The target is a lysozyme inhibitor LprI family protein from Verrucomicrobiaceae.

Target sequence: MSIRPLFFSTLLLAGTIAPSSAQTQQEMNAEAVAAFTKADKELNEVYAKVLDVLDDEAKEKLKRSQRAWVLFRDSEADFRADAEARGGSMWPLVHEGIRASLTQERVKALKQYLIEDKEK

Starting antibody Fv (VH and VL), each chain numbered sequentially from its first residue: VH: QVQLQESGPELVKPGASVKISCKASGYSISEYFISWVKQSNGKSLEWIGIIFEAGNFENYNQKFKGKATLTVDQASSTAYMQLNSLTSEDSAVYYCVRYDIVFWIIDYWGQGTTLTVSS VL: DIVLTQSPSSIYASLGERVTLTCKASQDYFIYINWFQQKPGKSPKTLIYRTEDLADGVPSRFSGGGSGQDYSLTISSLEFEDIGIYYCLQGGVSLFTFGGGTRLEIK

Structure prediction before any mutation:
Amino acid sequence: MSIRPLFFSTLLLAGTIAPSSAQTQQEMNAEAVAAFTKADKELNEVYAKVLDVLDDEAKEKLKRSQRAWVLFRDSEADFRADAEARGGSMWPLVHEGIRASLTQERVKALKQYLIEDKEK
Amino acid sequence: QVQLQESGPELVKPGASVKISCKASGYSISEYFISWVKQSNGKSLEWIGIIFEAGNFENYNQKFKGKATLTVDQASSTAYMQLNSLTSEDSAVYYCVRYDIVFWIIDYWGQGTTLTVSS
Amino acid sequence: DIVLTQSPSSIYASLGERVTLTCKASQDYFIYINWFQQKPGKSPKTLIYRTEDLADGVPSRFSGGGSGQDYSLTISSLEFEDIGIYYCLQGGVSLFTFGGGTRLEIK
């Protein structure tokens, strides 16, 4: 039985590249891959910076959290892409769009640990 | 330092089962993924499955479902792979490996366990 | 079903030569490629992860690259200790796929 993404419709495309003109499916898939690649690279950079400012106990907690988070991100993308497009030409677009969106939100969350407190 | 130490060579008869162990030291075994790899004829590599104890997660290559069962015992810091209904095609070297999903890397390899299934 | 194709099965090269090994992937969505080396009688050793990142302790003469379906490992100047079999690997928690390997020899 195919699971329909009752709560995924608007979330799936949040933060993805919208077509600016008529594009092939291959071109849209490649743009989604590029978006995820960029987000993943930024995540790796931010993660390393956050580790550098944490004490040893917090480092281990973040490492544990990040391993669980990466598992979640990729499993969620697998599930949602299958629900929308299993076996279809749109599967890479949906999958990479979800990974990019989740990764961008994680980058934003981790960057909060790099913000200096200028008011106190 | 992280180390994965596998159990020694096994010689078994067709139809039997075997349980290969992989003792982890230098880290908490439940906190990282452990994967198992089969190497046939000193060359051909196949993924068997992966287990992440802390996340209550395991996944198998479809070819090995029903053949292999992966477990982790945190108290002894040891991962296990049980292989059932052995045939001569199961003769190979088996590696346990640590996989760091954050970096998408197999960062440590066990030394390998040679399994020989002989009638 | 993801397939990684490494060909040819053997490469013969001279000391100091630039050597490029190739790995072709069957799928067109994003993957990371690992490269690892196996010397005779030894366990494999990871050289490259995430397609282009050098693993700890690996000499800088090794580099990785590629995207889409075409990936490569380059040795900028071949040394005697580089003899062995090189494998590419695509992996995650859903499926790991290995290439068939390329044997590198000094001629």

All the structures here are models, and whether a change strengthens or weakens binding is a computed prediction that no measurement has confirmed.

Problem: Trial 1 makes the substitution F33W in CDR-H1 of VH. The incumbent, meaning the best design so far, is the starting design. Does a larger aromatic ring serve better here?

Solution: No; F33W is predicted to bind much more weakly, and the incumbent stays. F33 rests against target L71, while W33 has no dependable placement in the model. Tryptophan's extra bulk may be more than this spot accepts.

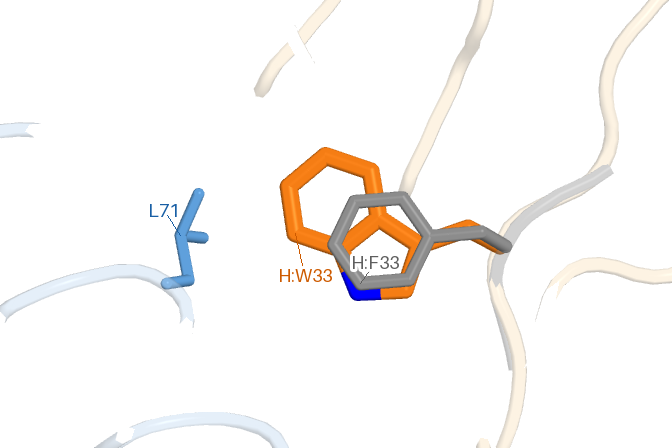
VH F33W laid onto the earlier design's pose, with the old side chain in gray, the new one in orange and target L71 in blue. Only one of the repeated predictions is pictured each time, with dashes for its possible hydrogen bonds; only those that persist from model to model count as bonds in the text.

Problem: Trial 2 makes the substitution V102I in CDR-H3 of VH. What does a slightly longer aliphatic side chain do?

Solution: Predicted binding is improved, and I102 joins the incumbent. Valine and isoleucine both lie against target Y47, Q66 and R67, so the set of neighbors does not change. Isoleucine's additional carbon probably fills the same contact a little more fully.

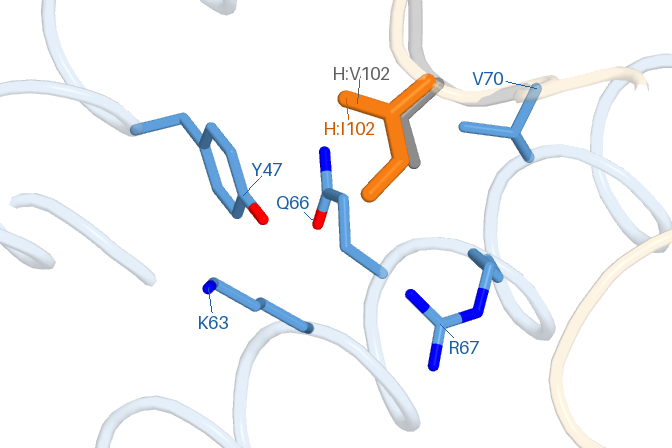
VH V102I, shown with target Y47, K63, Q66, R67 and V70.

Problem: Trial 3 makes the substitution F57Q in CDR-H2 of VH. Can a polar amide stand in for the ring?

Solution: It cannot, by this prediction: binding is expected to be much weaker, and F57 is kept. The phenylalanine touches target L71, whereas Q57 is not placed reliably. A polar side chain is likely a poor partner for leucine.

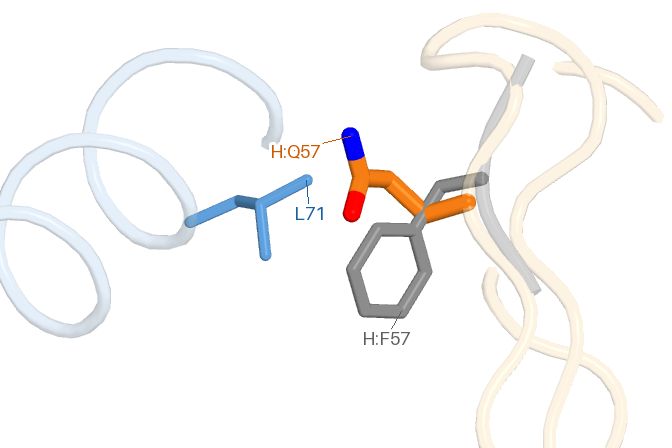
VH F57Q, shown with target L71.

Problem: Trial 4 makes the substitution F30N in CDR-L1 of VL. What happens when this ring becomes a small polar group?

Solution: Predicted binding is essentially unchanged, so the incumbent stays. That is surprising, because F30 lies against target V33, F36 and T37 and its backbone hydrogen-bonds to R99, while N30 keeps only a slight contact with V33. Nearby, VL Y29 also loses target W91, and VL I31 gains V33. The contacts do not explain why so little changes.

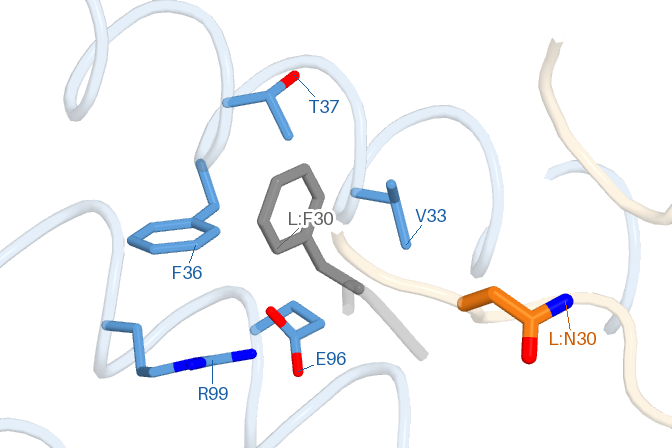
VL F30N, shown with target V33, F36, T37, E96 and R99.

Problem: Trial 5 returns to position 57 in CDR-H2 of VH with the substitution F57D. How does a negative charge fare there?

Solution: F57D is predicted to be severely harmful, and F57 remains. Again the contact with target L71 gives way to a side chain the model cannot place with any certainty. Aspartate is small and charged, and so presumably ill suited to a leucine.

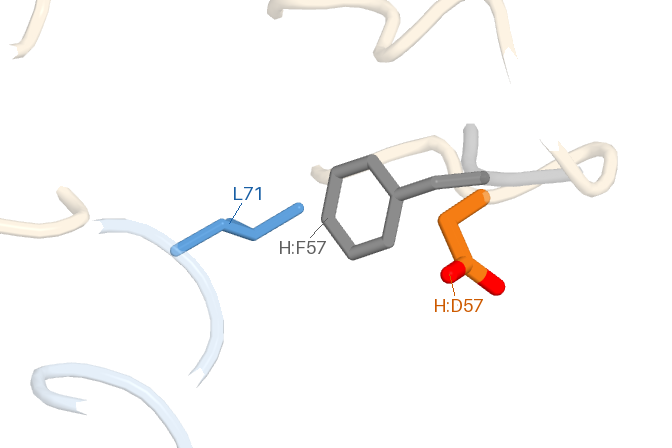
VH F57D, shown with target L71.

Problem: Trial 6 makes the substitution R50Y in CDR-L2 of VL. Can an aromatic hydroxyl replace a positive charge?

Solution: The swap is predicted to be harmless but no better, so R50 stays. R50 hydrogen-bonds to target N44; Y50 turns to target D40 instead, touching it and forming a hydrogen bond. One polar contact seems to be traded for another of similar worth.

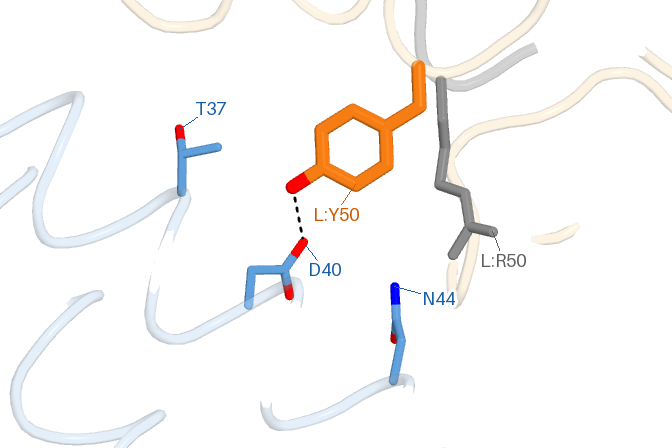
VL R50Y, shown with target T37, D40 and N44.

Problem: Trial 7 makes two substitutions in VH, Y32E in CDR-H1 and I102E in CDR-H3. Do two acids suit this part of the target?

Solution: Together they are predicted to weaken binding greatly, and neither is kept. Y32 hydrogen-bonds to target R67, and I102 lies against Y47, Q66 and R67; neither glutamate has a trustworthy position. Opposite charge near R67 might have been expected to help, so charge alone does not account for the result, and the pair cannot show which substitution does the damage.

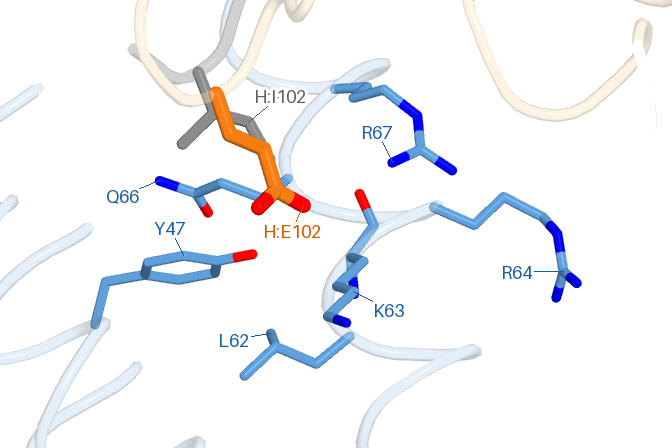
VH I102E laid onto the earlier design's pose, shown with target Y47, L62, K63, R64, Q66 and R67.

Problem: Trial 8 makes the substitution Y29I in CDR-L1 of VL. Is an aliphatic side chain enough here?

Solution: Predicted binding is weaker, and Y29 is retained. The tyrosine lies against target W91, P92 and E96, but I29 has no lasting contact with the target. Losing an aromatic ring beside tryptophan and proline is a plausible cause.

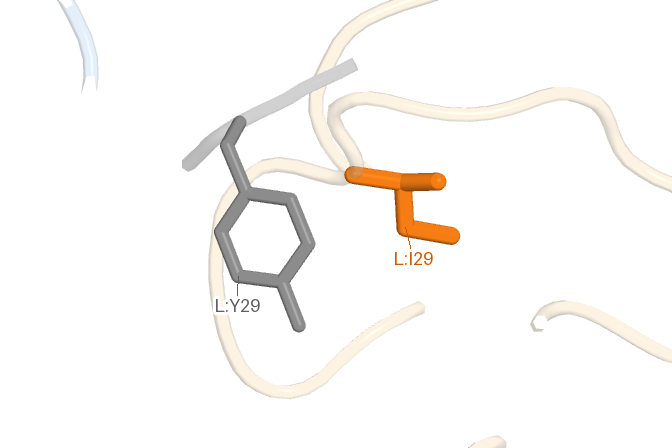
VL Y29I, with the old binder laid onto the new pose; no target residue is close enough to be drawn.

Problem: Trial 9 combines F52I in CDR-H2 of VH with F30M in CDR-L1 of VL. Can both rings give way to flexible or branched aliphatic side chains?

Solution: Predicted binding stays about level, so neither substitution is adopted. I52 loses the contact F52 makes with target L71. M30 still touches target V33 and F36, and its backbone hydrogen-bonds to E96 as well as R99. A loss at one site may be offset at the other, but the pair cannot settle that.

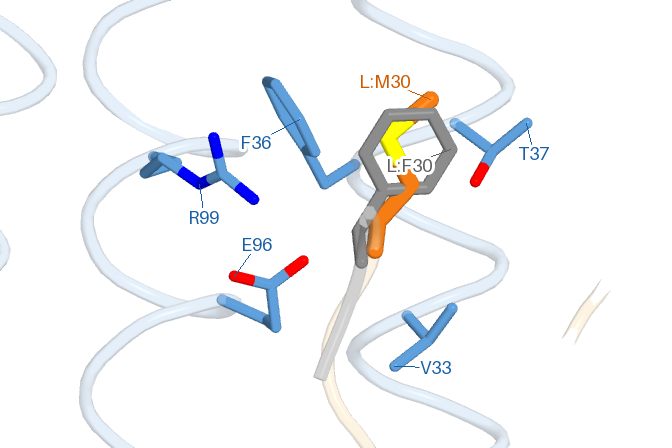
VL F30M, shown with target V33, F36, T37, E96 and R99.

Problem: Trial 10 makes two substitutions in VH, A54E in CDR-H2 and W104Y in CDR-H3. What do an added acid and a smaller, more polar ring bring?

Solution: The pair is predicted to bind more tightly, and both enter the incumbent. A54 has no steady contact, while E54 forms a salt bridge with target R64. W104 only grazes target R73, D74 and R99, while Y104 hydrogen-bonds to R73 and D74. New polar pairings on a charged surface probably help, though the credit cannot be divided.

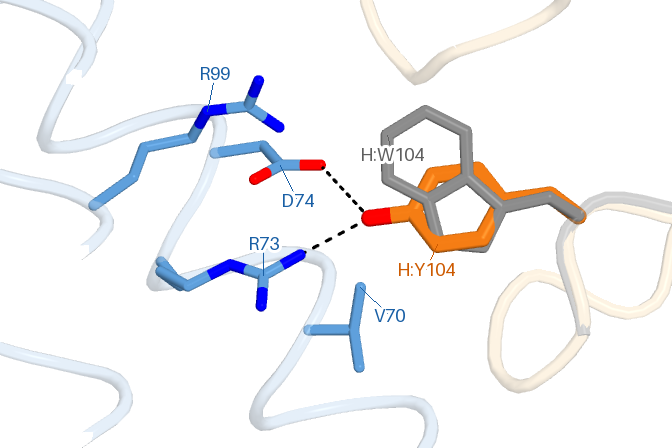
VH W104Y, shown with target V70, R73, D74 and R99.

Problem: Trial 11 makes the substitution D28E in CDR-L1 of VL. Does a longer acid reach anything useful?

Solution: Predicted binding is unchanged, and D28 stays. D28 touches target P92; E28 instead contacts and hydrogen-bonds to target Q26. Meanwhile VL F30 loses its contact with T37, which may cancel any small gain.

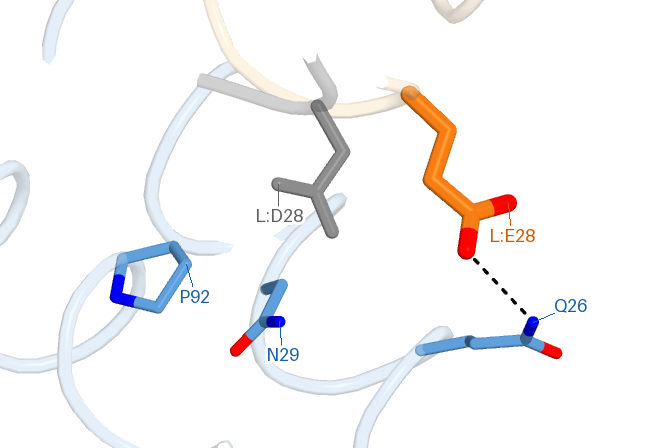
VL D28E, shown with target Q26, N29 and P92.

Problem: Trial 12 makes the substitution R50K in CDR-L2 of VL. The charge is kept and the side chain changes; does that matter?

Solution: It does: R50K is predicted to be helpful, and K50 is carried forward. R50 hydrogen-bonds to target N44, whereas K50 forms a salt bridge with target D40. Pairing opposite charges is the likely benefit, though VH F103 also gains contact with N44 and Y47.

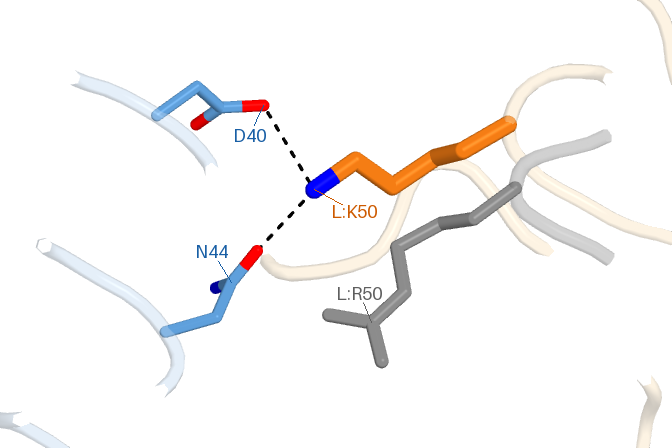
VL R50K, shown with target D40 and N44.

Problem: Trial 13 combines E31K in CDR-H1 of VH with V93L in CDR-L3 of VL. What follows from reversing a charge and enlarging an aliphatic side chain?

Solution: Predicted binding is reduced, and the incumbent stands. E31 forms salt bridges with target R64 and R67; K31 ends up against A30 in a different overall pose. L93 exchanges V93's contact with L71 for faint ones with T37 and D40. Placing a positive charge where arginines lie is a likely problem, but the share due to V93L is unknown.

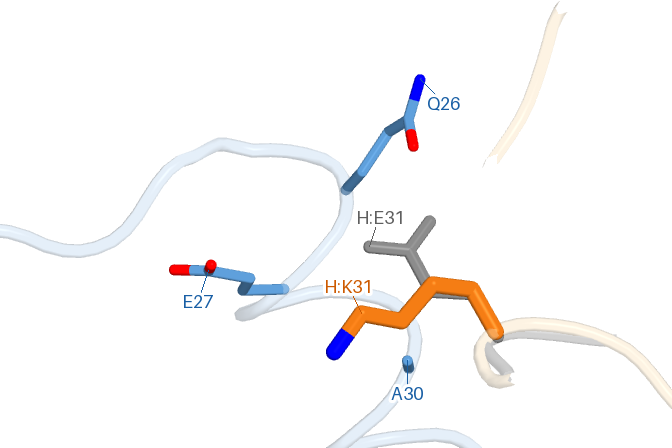
VH E31K, with the old binder laid onto the new pose, shown with target Q26, E27 and A30.

Problem: Trial 14 makes the substitution Y32N in CDR-L1 of VL. Can a short amide do the tyrosine's work?

Solution: Y32N is predicted to bind more weakly, so Y32 remains. The tyrosine lies against target F36 and hydrogen-bonds to D40; N32 holds no steady contact. Asparagine is probably too small to replace both interactions.

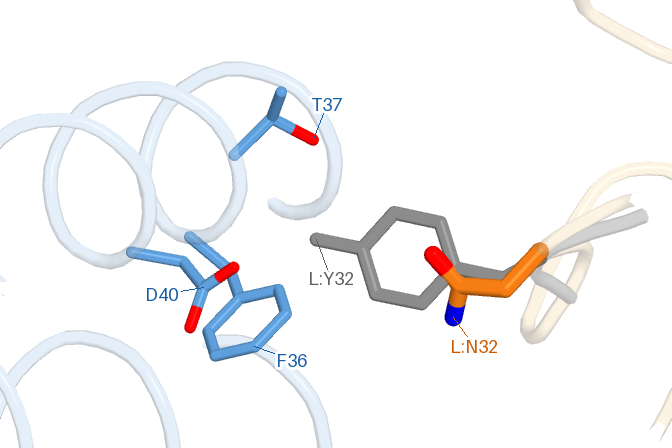
VL Y32N, shown with target F36, T37 and D40.

Problem: Trial 15 makes the substitution G55L in CDR-H2 of VH. Does adding a greasy side chain to a bare position pay?

Solution: Not noticeably: predicted binding is about the same, and G55 stays. The glycine has no steady contact, while L55 reaches target A68. Alanine is small, so the added contact may be too slight to count.

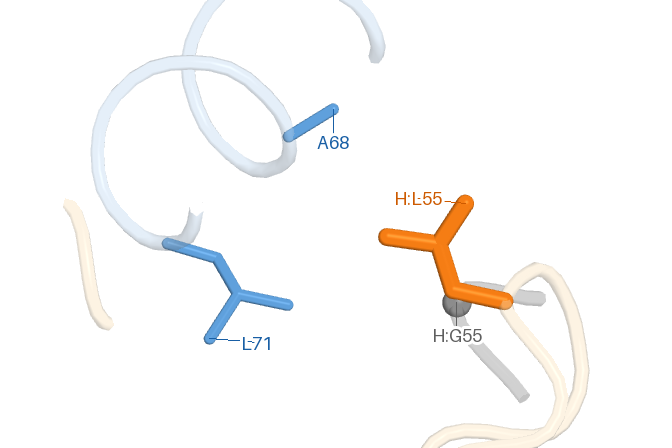
VH G55L, shown with target A68 and L71.

Problem: Trial 16 combines F33Y in CDR-H1 of VH with V93F in CDR-L3 of VL. How do an added hydroxyl and a new ring perform together?

Solution: The pair is predicted to be very harmful, and neither is kept. Y33 has only a marginal contact with target L71, where F33 sits firmly. F93 keeps L71 and adds D74, S75 and D78, yet VL Y29 loses W91. The extra contacts clearly do not rescue the design; the hydroxyl beside leucine may be part of the trouble, but the two effects are not separated.

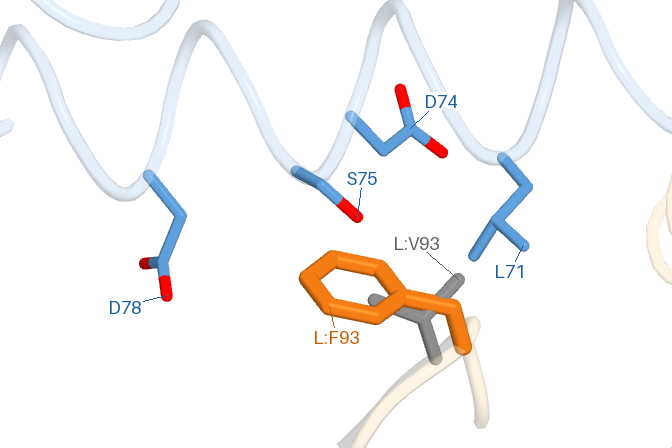
VL V93F, shown with target L71, D74, S75 and D78.

The overall best is the incumbent from trial 12, which carries V102I, A54E and W104Y in VH and R50K in VL. It is predicted to bind far more tightly than the starting design.

Final design: VH: QVQLQESGPELVKPGASVKISCKASGYSISEYFISWVKQSNGKSLEWIGIIFEEGNFENYNQKFKGKATLTVDQASSTAYMQLNSLTSEDSAVYYCVRYDIIFYIIDYWGQGTTLTVSS VL: DIVLTQSPSSIYASLGERVTLTCKASQDYFIYINWFQQKPGKSPKTLIYKTEDLADGVPSRFSGGGSGQDYSLTISSLEFEDIGIYYCLQGGVSLFTFGGGTRLEIK

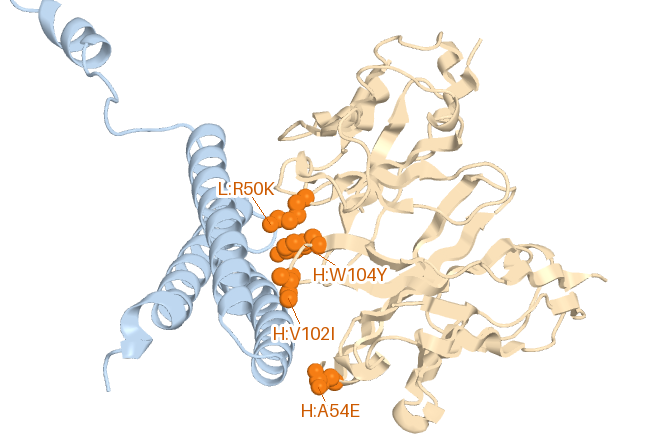
The whole final complex, with the target in pale blue, the binder in pale orange, and the side chains that differ from the start as orange spheres.

What does this target want from a binder? The predictions favor phenylalanine at VH 33 and 57, facing target L71. Glutamine and aspartate both fail at 57, and at 33 tryptophan fails alone and tyrosine fails in a pair. VH 102 favors an aliphatic side chain, isoleucine over valine, near Y47, Q66 and R67.

Around this greasy center, charge and polarity matter. Lysine at VL 50, facing D40, is favored over arginine or tyrosine. Glutamate at VH 54, facing R64, and tyrosine at VH 104, facing R73 and D74, are favored as a pair. An acid at VH 31, facing R64 and R67, looks worth keeping, though its reversal was tried only alongside another change. In VL, tyrosine is favored at 29, near W91 and P92, and at 32, near F36 and D40.

Some positions look forgiving: VL 30 tolerates asparagine despite its many contacts, and VL D28E and VH G55L change little. VL 93 remains unresolved, since both its substitutions came with others. The predictions advise against polar groups facing L71, and against assuming that a new contact always means tighter binding.